# A minibinder against a dienelactone hydrolase domain protein

The target was a bacterial protein containing a dienelactone hydrolase domain.

Target sequence: MRIMLPSGTEAEIAEPSDSDDASTMGLVITPDIFGLRPLFDDMVARLSSVWSMTVIAVEPFPGLDLGSDVEPRMAAMSGLDDATHLRDLEEAADATGCDRVGLLGFCMGGMYCFKSARSDRFARIASFYGMIRLPDAWKGPGQGEPLEHLAAGHPDRVLAIIGGLDPYTPPDDVVTLEAAGVNVVQYPDAEHGFAHAPERPAHRPEDAADAFRRAHTWLTT

Starting minibinder, 93 residues: GSSFASEEDKEEFKKFYEKLMKKLKENPKEAKKDAMKFGLKMLRKNRKYRKELRKVYKKLVKDLKKGDDLEDIIKDFLKDLEKVVEKMLKDDD

Structure prediction before any mutation:
Amino acid sequence: MRIMLPSGTEAEIAEPSDSDDASTMGLVITPDIFGLRPLFDDMVARLSSVWSMTVIAVEPFPGLDLGSDVEPRMAAMSGLDDATHLRDLEEAADATGCDRVGLLGFCMGGMYCFKSARSDRFARIASFYGMIRLPDAWKGPGQGEPLEHLAAGHPDRVLAIIGGLDPYTPPDDVVTLEAAGVNVVQYPDAEHGFAHAPERPAHRPEDAADAFRRAHTWLTT
Amino acid sequence: GSSFASEEDKEEFKKFYEKLMKKLKENPKEAKKDAMKFGLKMLRKNRKYRKELRKVYKKLVKDLKKGDDLEDIIKDFLKDLEKVVEKMLKDDD
């Protein structure tokens, strides 16, 4: 179900069945660079049902009509502001109505998972193939380094799920991420984007299923 | 804790109502944000009534997108929210 946050940002929310008791936790999803679309609408509904959570995914480009192509979205990244997106993720956490809330993110959203470790709001965070260092093309006055946000926050709350063949997470960056106190799980044969987008050539069904089971365990313990 | 603090919620609602109606005259844009934030605060505080409070929030958002008279939208939101608060008081007995 589409809702609007107090900021005016759009989000997609789903709630679990009423048959379960009031022990529900919340889950905020920060999407990849393509933002809210049927893929995340389906993920929100599926995870809400299967994980028995109130799940909400947040539009990362509020107020912008960037279409479905990656190039306008890549070009928009340098103009984004970390404080704005973190505020939206916290408003989405409140929209779940839950005290305990986790954070889950993919690619660009995985990078924002690292940045969101600065916040006290998220009990646990699962980052799928998040950029560990800000890409040069995304540098801008509102874009900070993920490692700086981690150092100022709660790196121990973060699980990073990383493909061993992912050029956006080179081995030296992964070593630095572990040294910062982030929990890392690697899939040695996986490329970038291997788990959340079945249409992508990089998709690896068995690794994806295992990674989601690990993320679920992490977020619920 | 087995029940919400329904009398505390009623008093908080009354204080919010008065502050919001005053702010609506002085700063309508900020009053709009304050109404939405209060709706989410009520959602977080009152898990038993989460479905009812989410309906109230969804209607507020829908009415705000239509661009109707903001004063009427805010009054409708407060009336709907008051009904949920009254249900909390009945259930707390």

The target site combined a hydrophobic stretch around Met1, Met4 and Pro6, a helix end around Ala95 and Gly97, and the acidic Glu10, Glu15, Asp94 and Asp99. The binder met it with helices 2 and 3 and their connecting loop. All structures and binding changes here were computed, not measured.

## Along helices 2 and 3

The mutant K33L+R54A+Y57D was predicted to bind far more loosely than the starting design, and could not be placed reliably. Binder Arg54 had formed a salt bridge with target Glu15, and binder Tyr57 a hydrogen bond to the target's Met4 backbone. Either loss may have mattered.

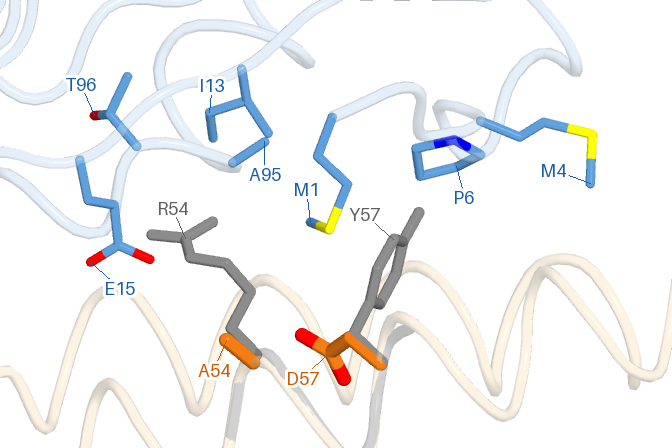
R54A and Y57D on the earlier pose near target Met4 and Glu15, with old side chains gray, new ones orange and target residues blue. Here and below, any dashes link polar atoms that lie close in one sampled model; the text follows the consensus of the predictions, so the two can differ.

M36F+L43N+K51R was a large loss for predicted binding, leaving no dependable pose. Binder Met36 had rested against target Met4 and Pro6, where a rigid ring might fit poorly, although the polar Asn43 could also have been responsible.

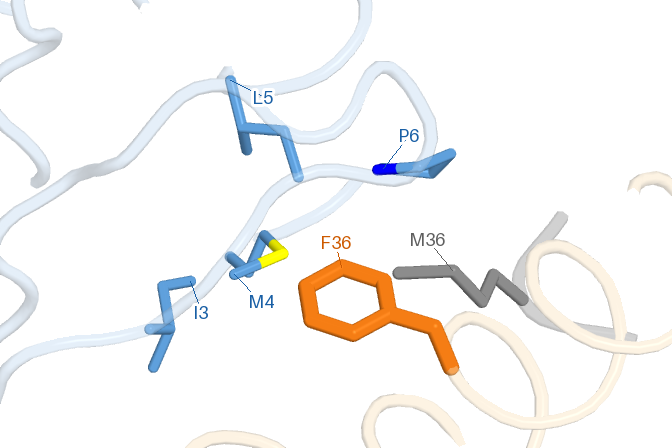
M36F near target Met4 and Pro6.

When L43V was introduced alone, modelled binding weakened and the pose became uncertain. Binder Leu43 had only grazed target Ala95 and Gly97, so valine's shorter reach or lower helix propensity may have been the cost.

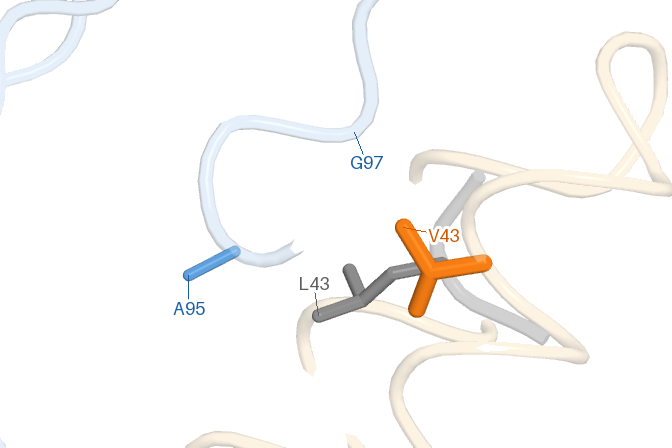
L43V beside target Ala95 and Gly97.

Much weaker binding was computed for L40F+R50N+R54Q, with no clear placement. The neutral amides could not replace the binder arginines' salt bridges to target Glu15, and phenylalanine added bulk where binder Leu40 had met target Pro6 and Ala95.

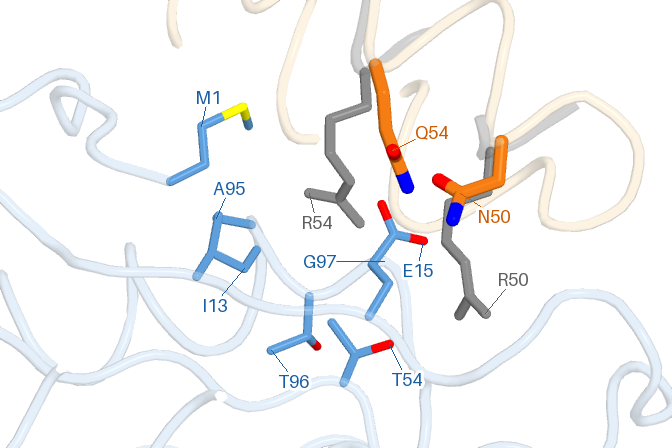
R54Q and R50N on the earlier pose, near target Glu15, Ala95 and Thr96.

V61T appeared to improve predicted binding greatly, and became the best design so far. Threonine, similar to valine in shape but carrying a hydroxyl, kept the contact with target Met4. Elsewhere, binder Arg44, Arg50 and Leu64 gained contacts with target Gly97, Ser23 and Met4, respectively. The binder may have settled differently, since the local contact did not explain the gain.

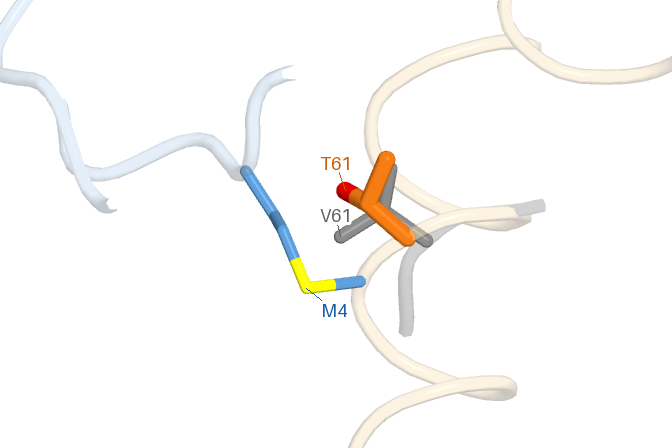
V61T beside target Met4.

M36L+R44W+Y57V, made with Thr61 retained, was likely a major setback. The pose shifted, and the binder lost Arg44's salt bridges to target Asp94 and Asp99, along with its Tyr57 hydrogen bond to the target backbone. Hydrophobic replacements seemed ill suited to these polar partners.

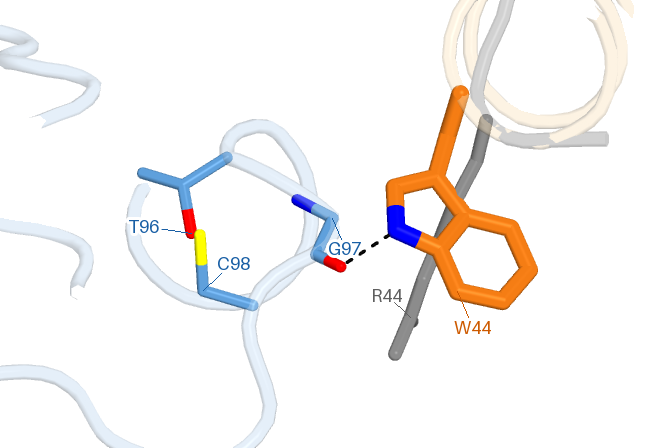
R44W near target Gly97, with the old binder laid onto the new pose.

## Helix 1, outside the contact surface

The S6A mutant was modelled as a looser binder than the best design so far. Neither side chain made steady contact with the target. Binder Arg50 lost its bond to target Ser23 while binder Arg47 gained a salt bridge to target Asp99, which offered no clear explanation.

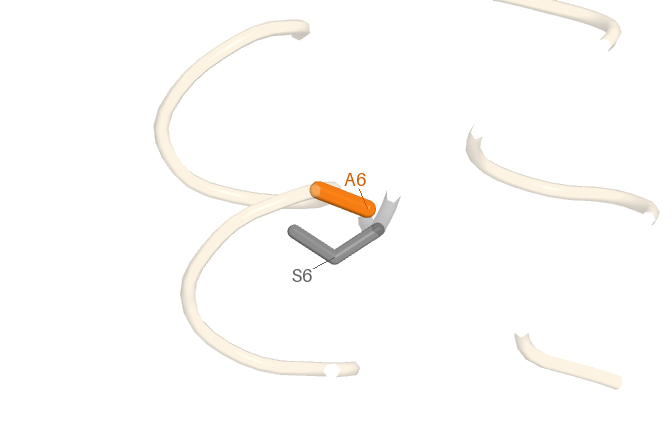
S6A, with no target residue close enough to draw.

## The connecting loop and helix 3

R47P+R54M+K65M was a gain for predicted binding, and all three substitutions were carried forward with Thr61. Binder Met54 lay against target Ile13, giving up arginine's salt bridge and backbone hydrogen bonds. Binder Met65 exchanged lysine's salt bridge to target Glu10 for packing across target Arg2, Ile3, Met4 and Glu10, while Pro47 in the binder's loop still touched target Ala22. Nonpolar coverage of the strands plausibly helped, but no substitution was isolated.

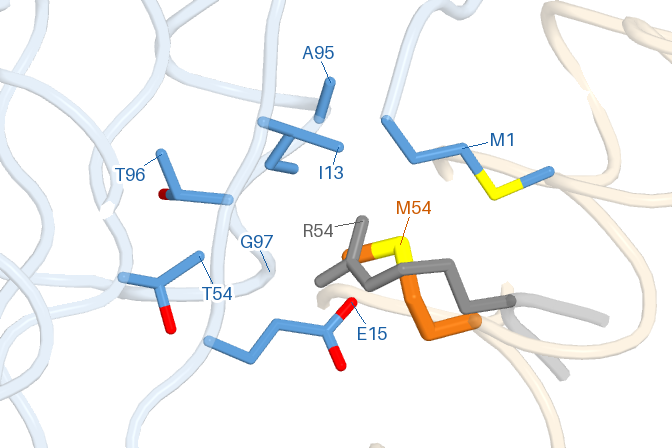
R54M near target Ile13, Glu15 and Thr96.

With M36A+P47R+T61V introduced, expected binding weakened sharply and no reliable pose remained. Alanine removed most of the binder side chain covering target Met4, Leu5 and Pro6. Valine also lacked the hydroxyl of binder Thr61, a residue that by now hydrogen-bonded to the target's Met4 backbone.

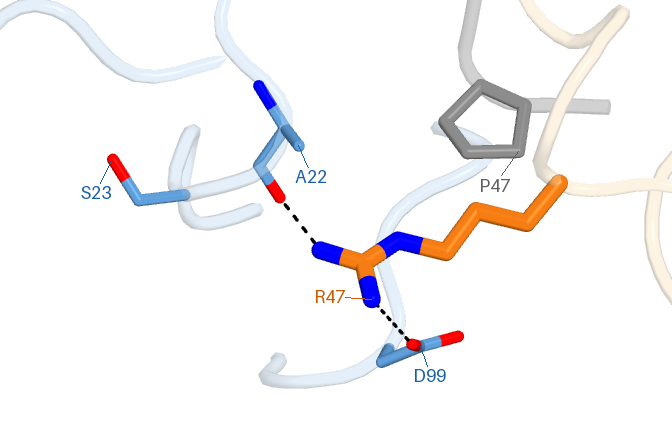
P47R near target Ala22, Ser23 and Asp99.

Weaker binding was computed for R50W. Binder Arg50 had hydrogen-bonded to the backbone of target Ser19, Asp21 and Gly97, whereas tryptophan lay against target Glu15 and bonded to the Ala95 and Thr96 backbone. Arginine's several donors probably suited these acidic loops better.

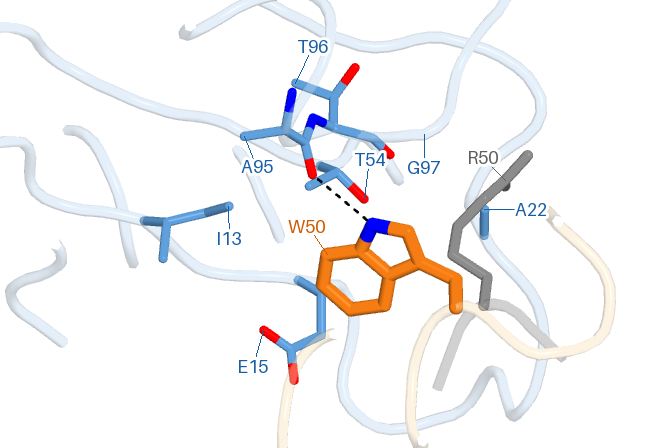
R50W near target Glu15, Ala95, Thr96 and Gly97.

M54F appeared to impair predicted binding severely. The ring kept the contact with target Ile13 and added Glu15, but binder Leu40 and Arg44 lost packing against target Asp94. A rigid group here may have disturbed the seating of helix 2.

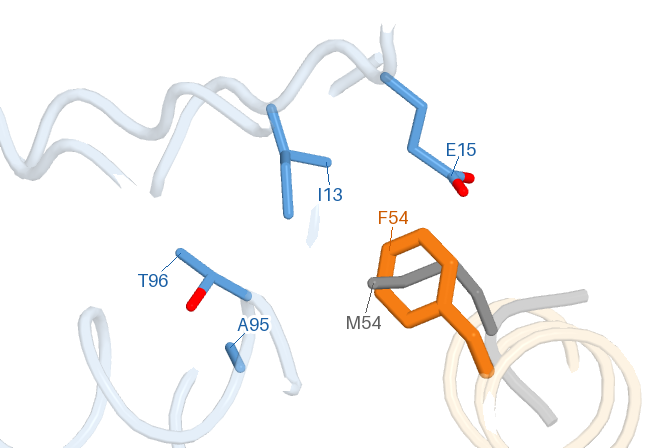
M54F beside target Ile13 and Glu15.

## Helix 2 and the target's helix end

K33P+R44K+M54R was likely a large step backward. Binder Arg54 recovered its salt bridge to target Glu15, but binder Lys44 lost those to target Asp94 and Asp99 while remaining near the target's positive Arg121. Charge alone seemed insufficient there, though proline may also have distorted helix 2.

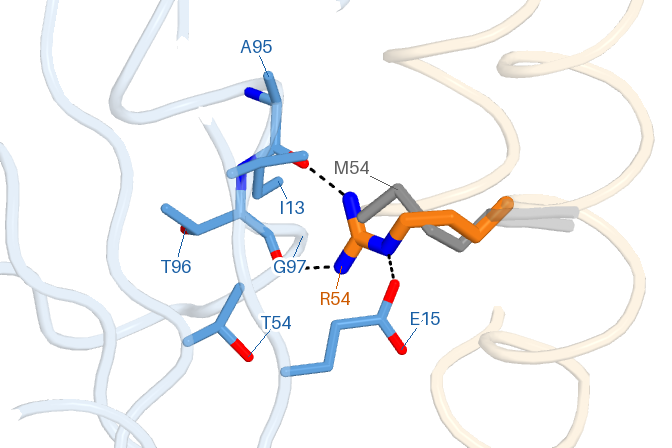
M54R near target Ile13, Glu15, Ala95 and Thr96.

The L43P mutant was predicted to bind far more loosely than the best design so far. Binder Leu43 had come to sit against target Ala95 and Gly97, whereas proline only brushed the latter. Lacking a backbone amide hydrogen, it probably strained the helix too.

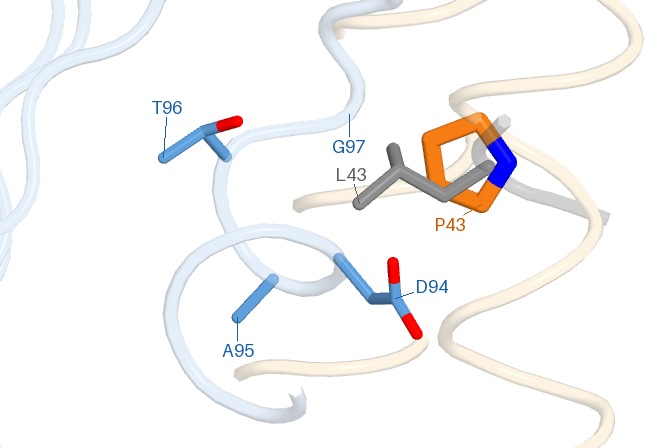
L43P beside target Ala95 and Gly97.

L40Y+K58R+M65R was a heavy loss for modelled binding, with no trustworthy placement. Tyrosine may have crowded binder Leu40's place among target Pro6, Asp94 and Ala95, while Arg65 put a charge where the binder's methionine had covered the strands.

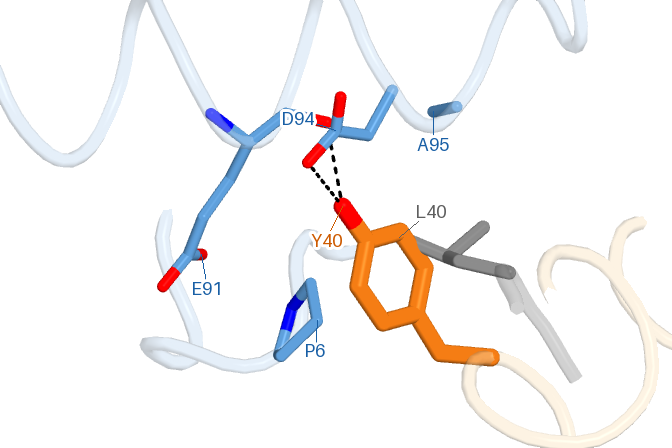
L40Y among target Pro6, Glu91, Asp94 and Ala95.

## The target's N-terminal stretch

When Y57W was introduced, predicted binding fell steeply and the pose became unreliable. Binder Tyr57 had hydrogen-bonded to the backbone of target Met4, and the larger indole presumably could not reproduce that geometry.

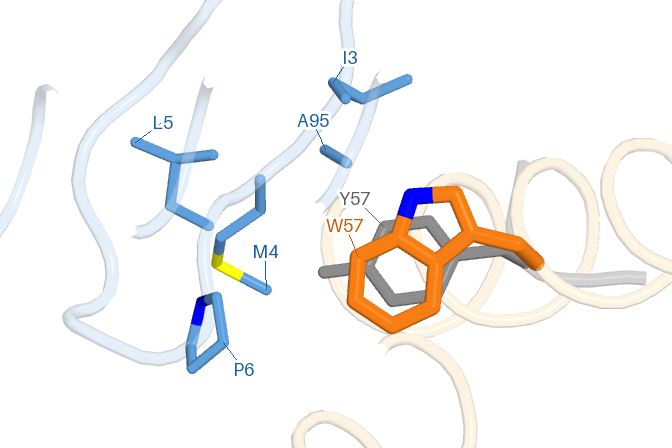
Y57W near target Ile3, Met4 and Leu5.

The calculation gave weaker binding for K58Y. Tyrosine touched target Met1, Ile3, Ile13 and Glu15, but the broader packing apparently did not repay the loss of binder Lys58's salt bridge to target Glu15.

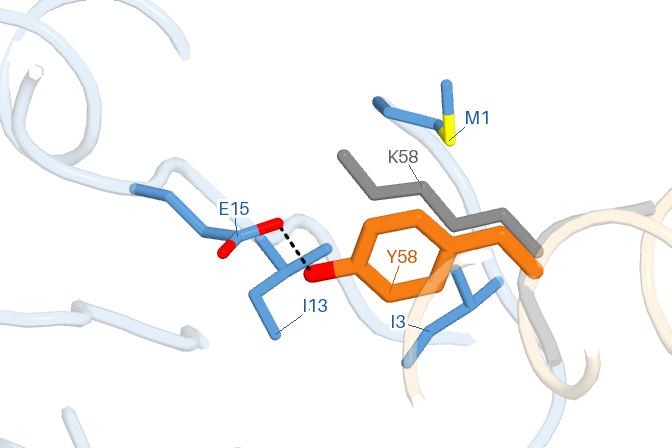
K58Y among target Met1, Ile3, Ile13 and Glu15.

K37M appeared to leave predicted binding about the same, and was not kept. Both side chains leaned on target Pro6, suggesting that this contact did not depend on charge.

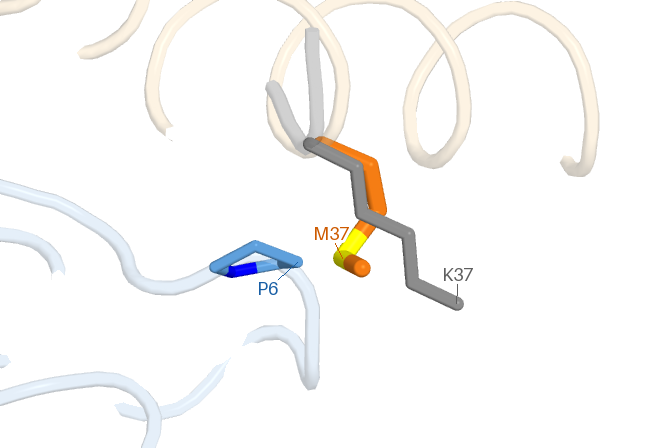
K37M beside target Pro6.

L64H was likely a serious setback. Binder Leu64 had only skimmed target Met4, and histidine made no lasting target contact. Binder Leu43 and Arg44 also lost packing at the target's helix end, so the polar ring may have acted indirectly, by upsetting the binder's own packing.

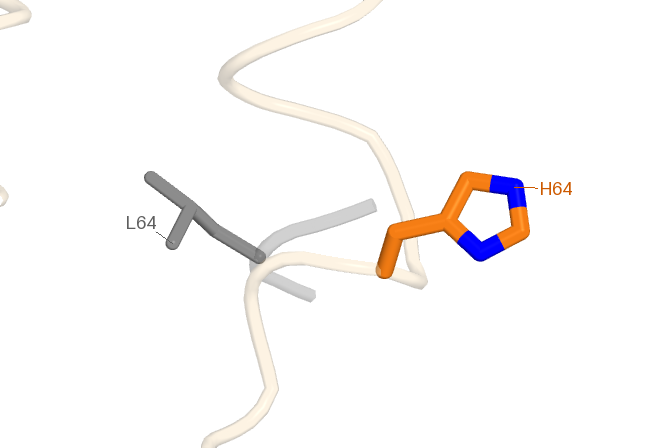
L64H, with the old binder laid onto the new pose and no target residue close enough to draw.

## The interface as a whole

The best design overall carried R47P+R54M+V61T+K65M and was predicted to bind far better than the start.

Final sequence: GSSFASEEDKEEFKKFYEKLMKKLKENPKEAKKDAMKFGLKMLRKNPKYRKELMKVYKKLTKDLMKGDDLEDIIKDFLKDLEKVVEKMLKDDD

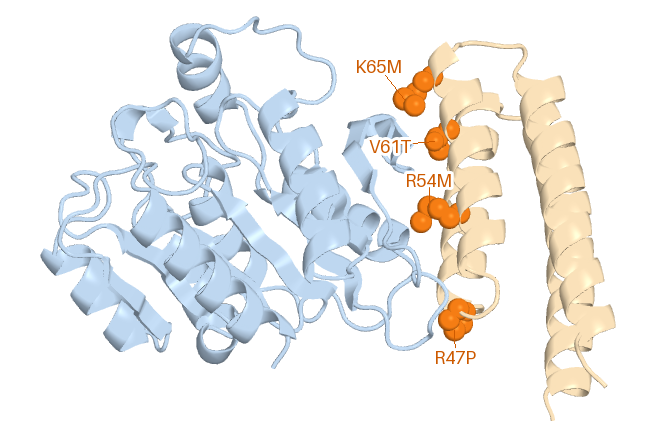
The final complex, with the target pale blue, the binder pale orange and the changed side chains as orange spheres.

The predictions favored aliphatic side chains over the target's nonpolar surface: binder Met36 and Leu40 around target Pro6, binder Leu43 at the helix end, and binder Met54 and Met65 on the strands. Among these, the hydroxyl-bearing Tyr57 and Thr61 of the binder bonded to the target's Met4 backbone. The acidic surroundings favored basic residues, with binder Arg44 at target Asp94 and Asp99, binder Arg50 on the loop backbones, and binder Lys58 at target Glu15. Support for binder positions 36, 40, 44, 47 and 65 came only from combined substitutions.

The predictions argued against new or larger aromatic rings at binder positions 50, 54, 57 and 58, even where they added contacts, as well as valine or proline at 43 and histidine at 64.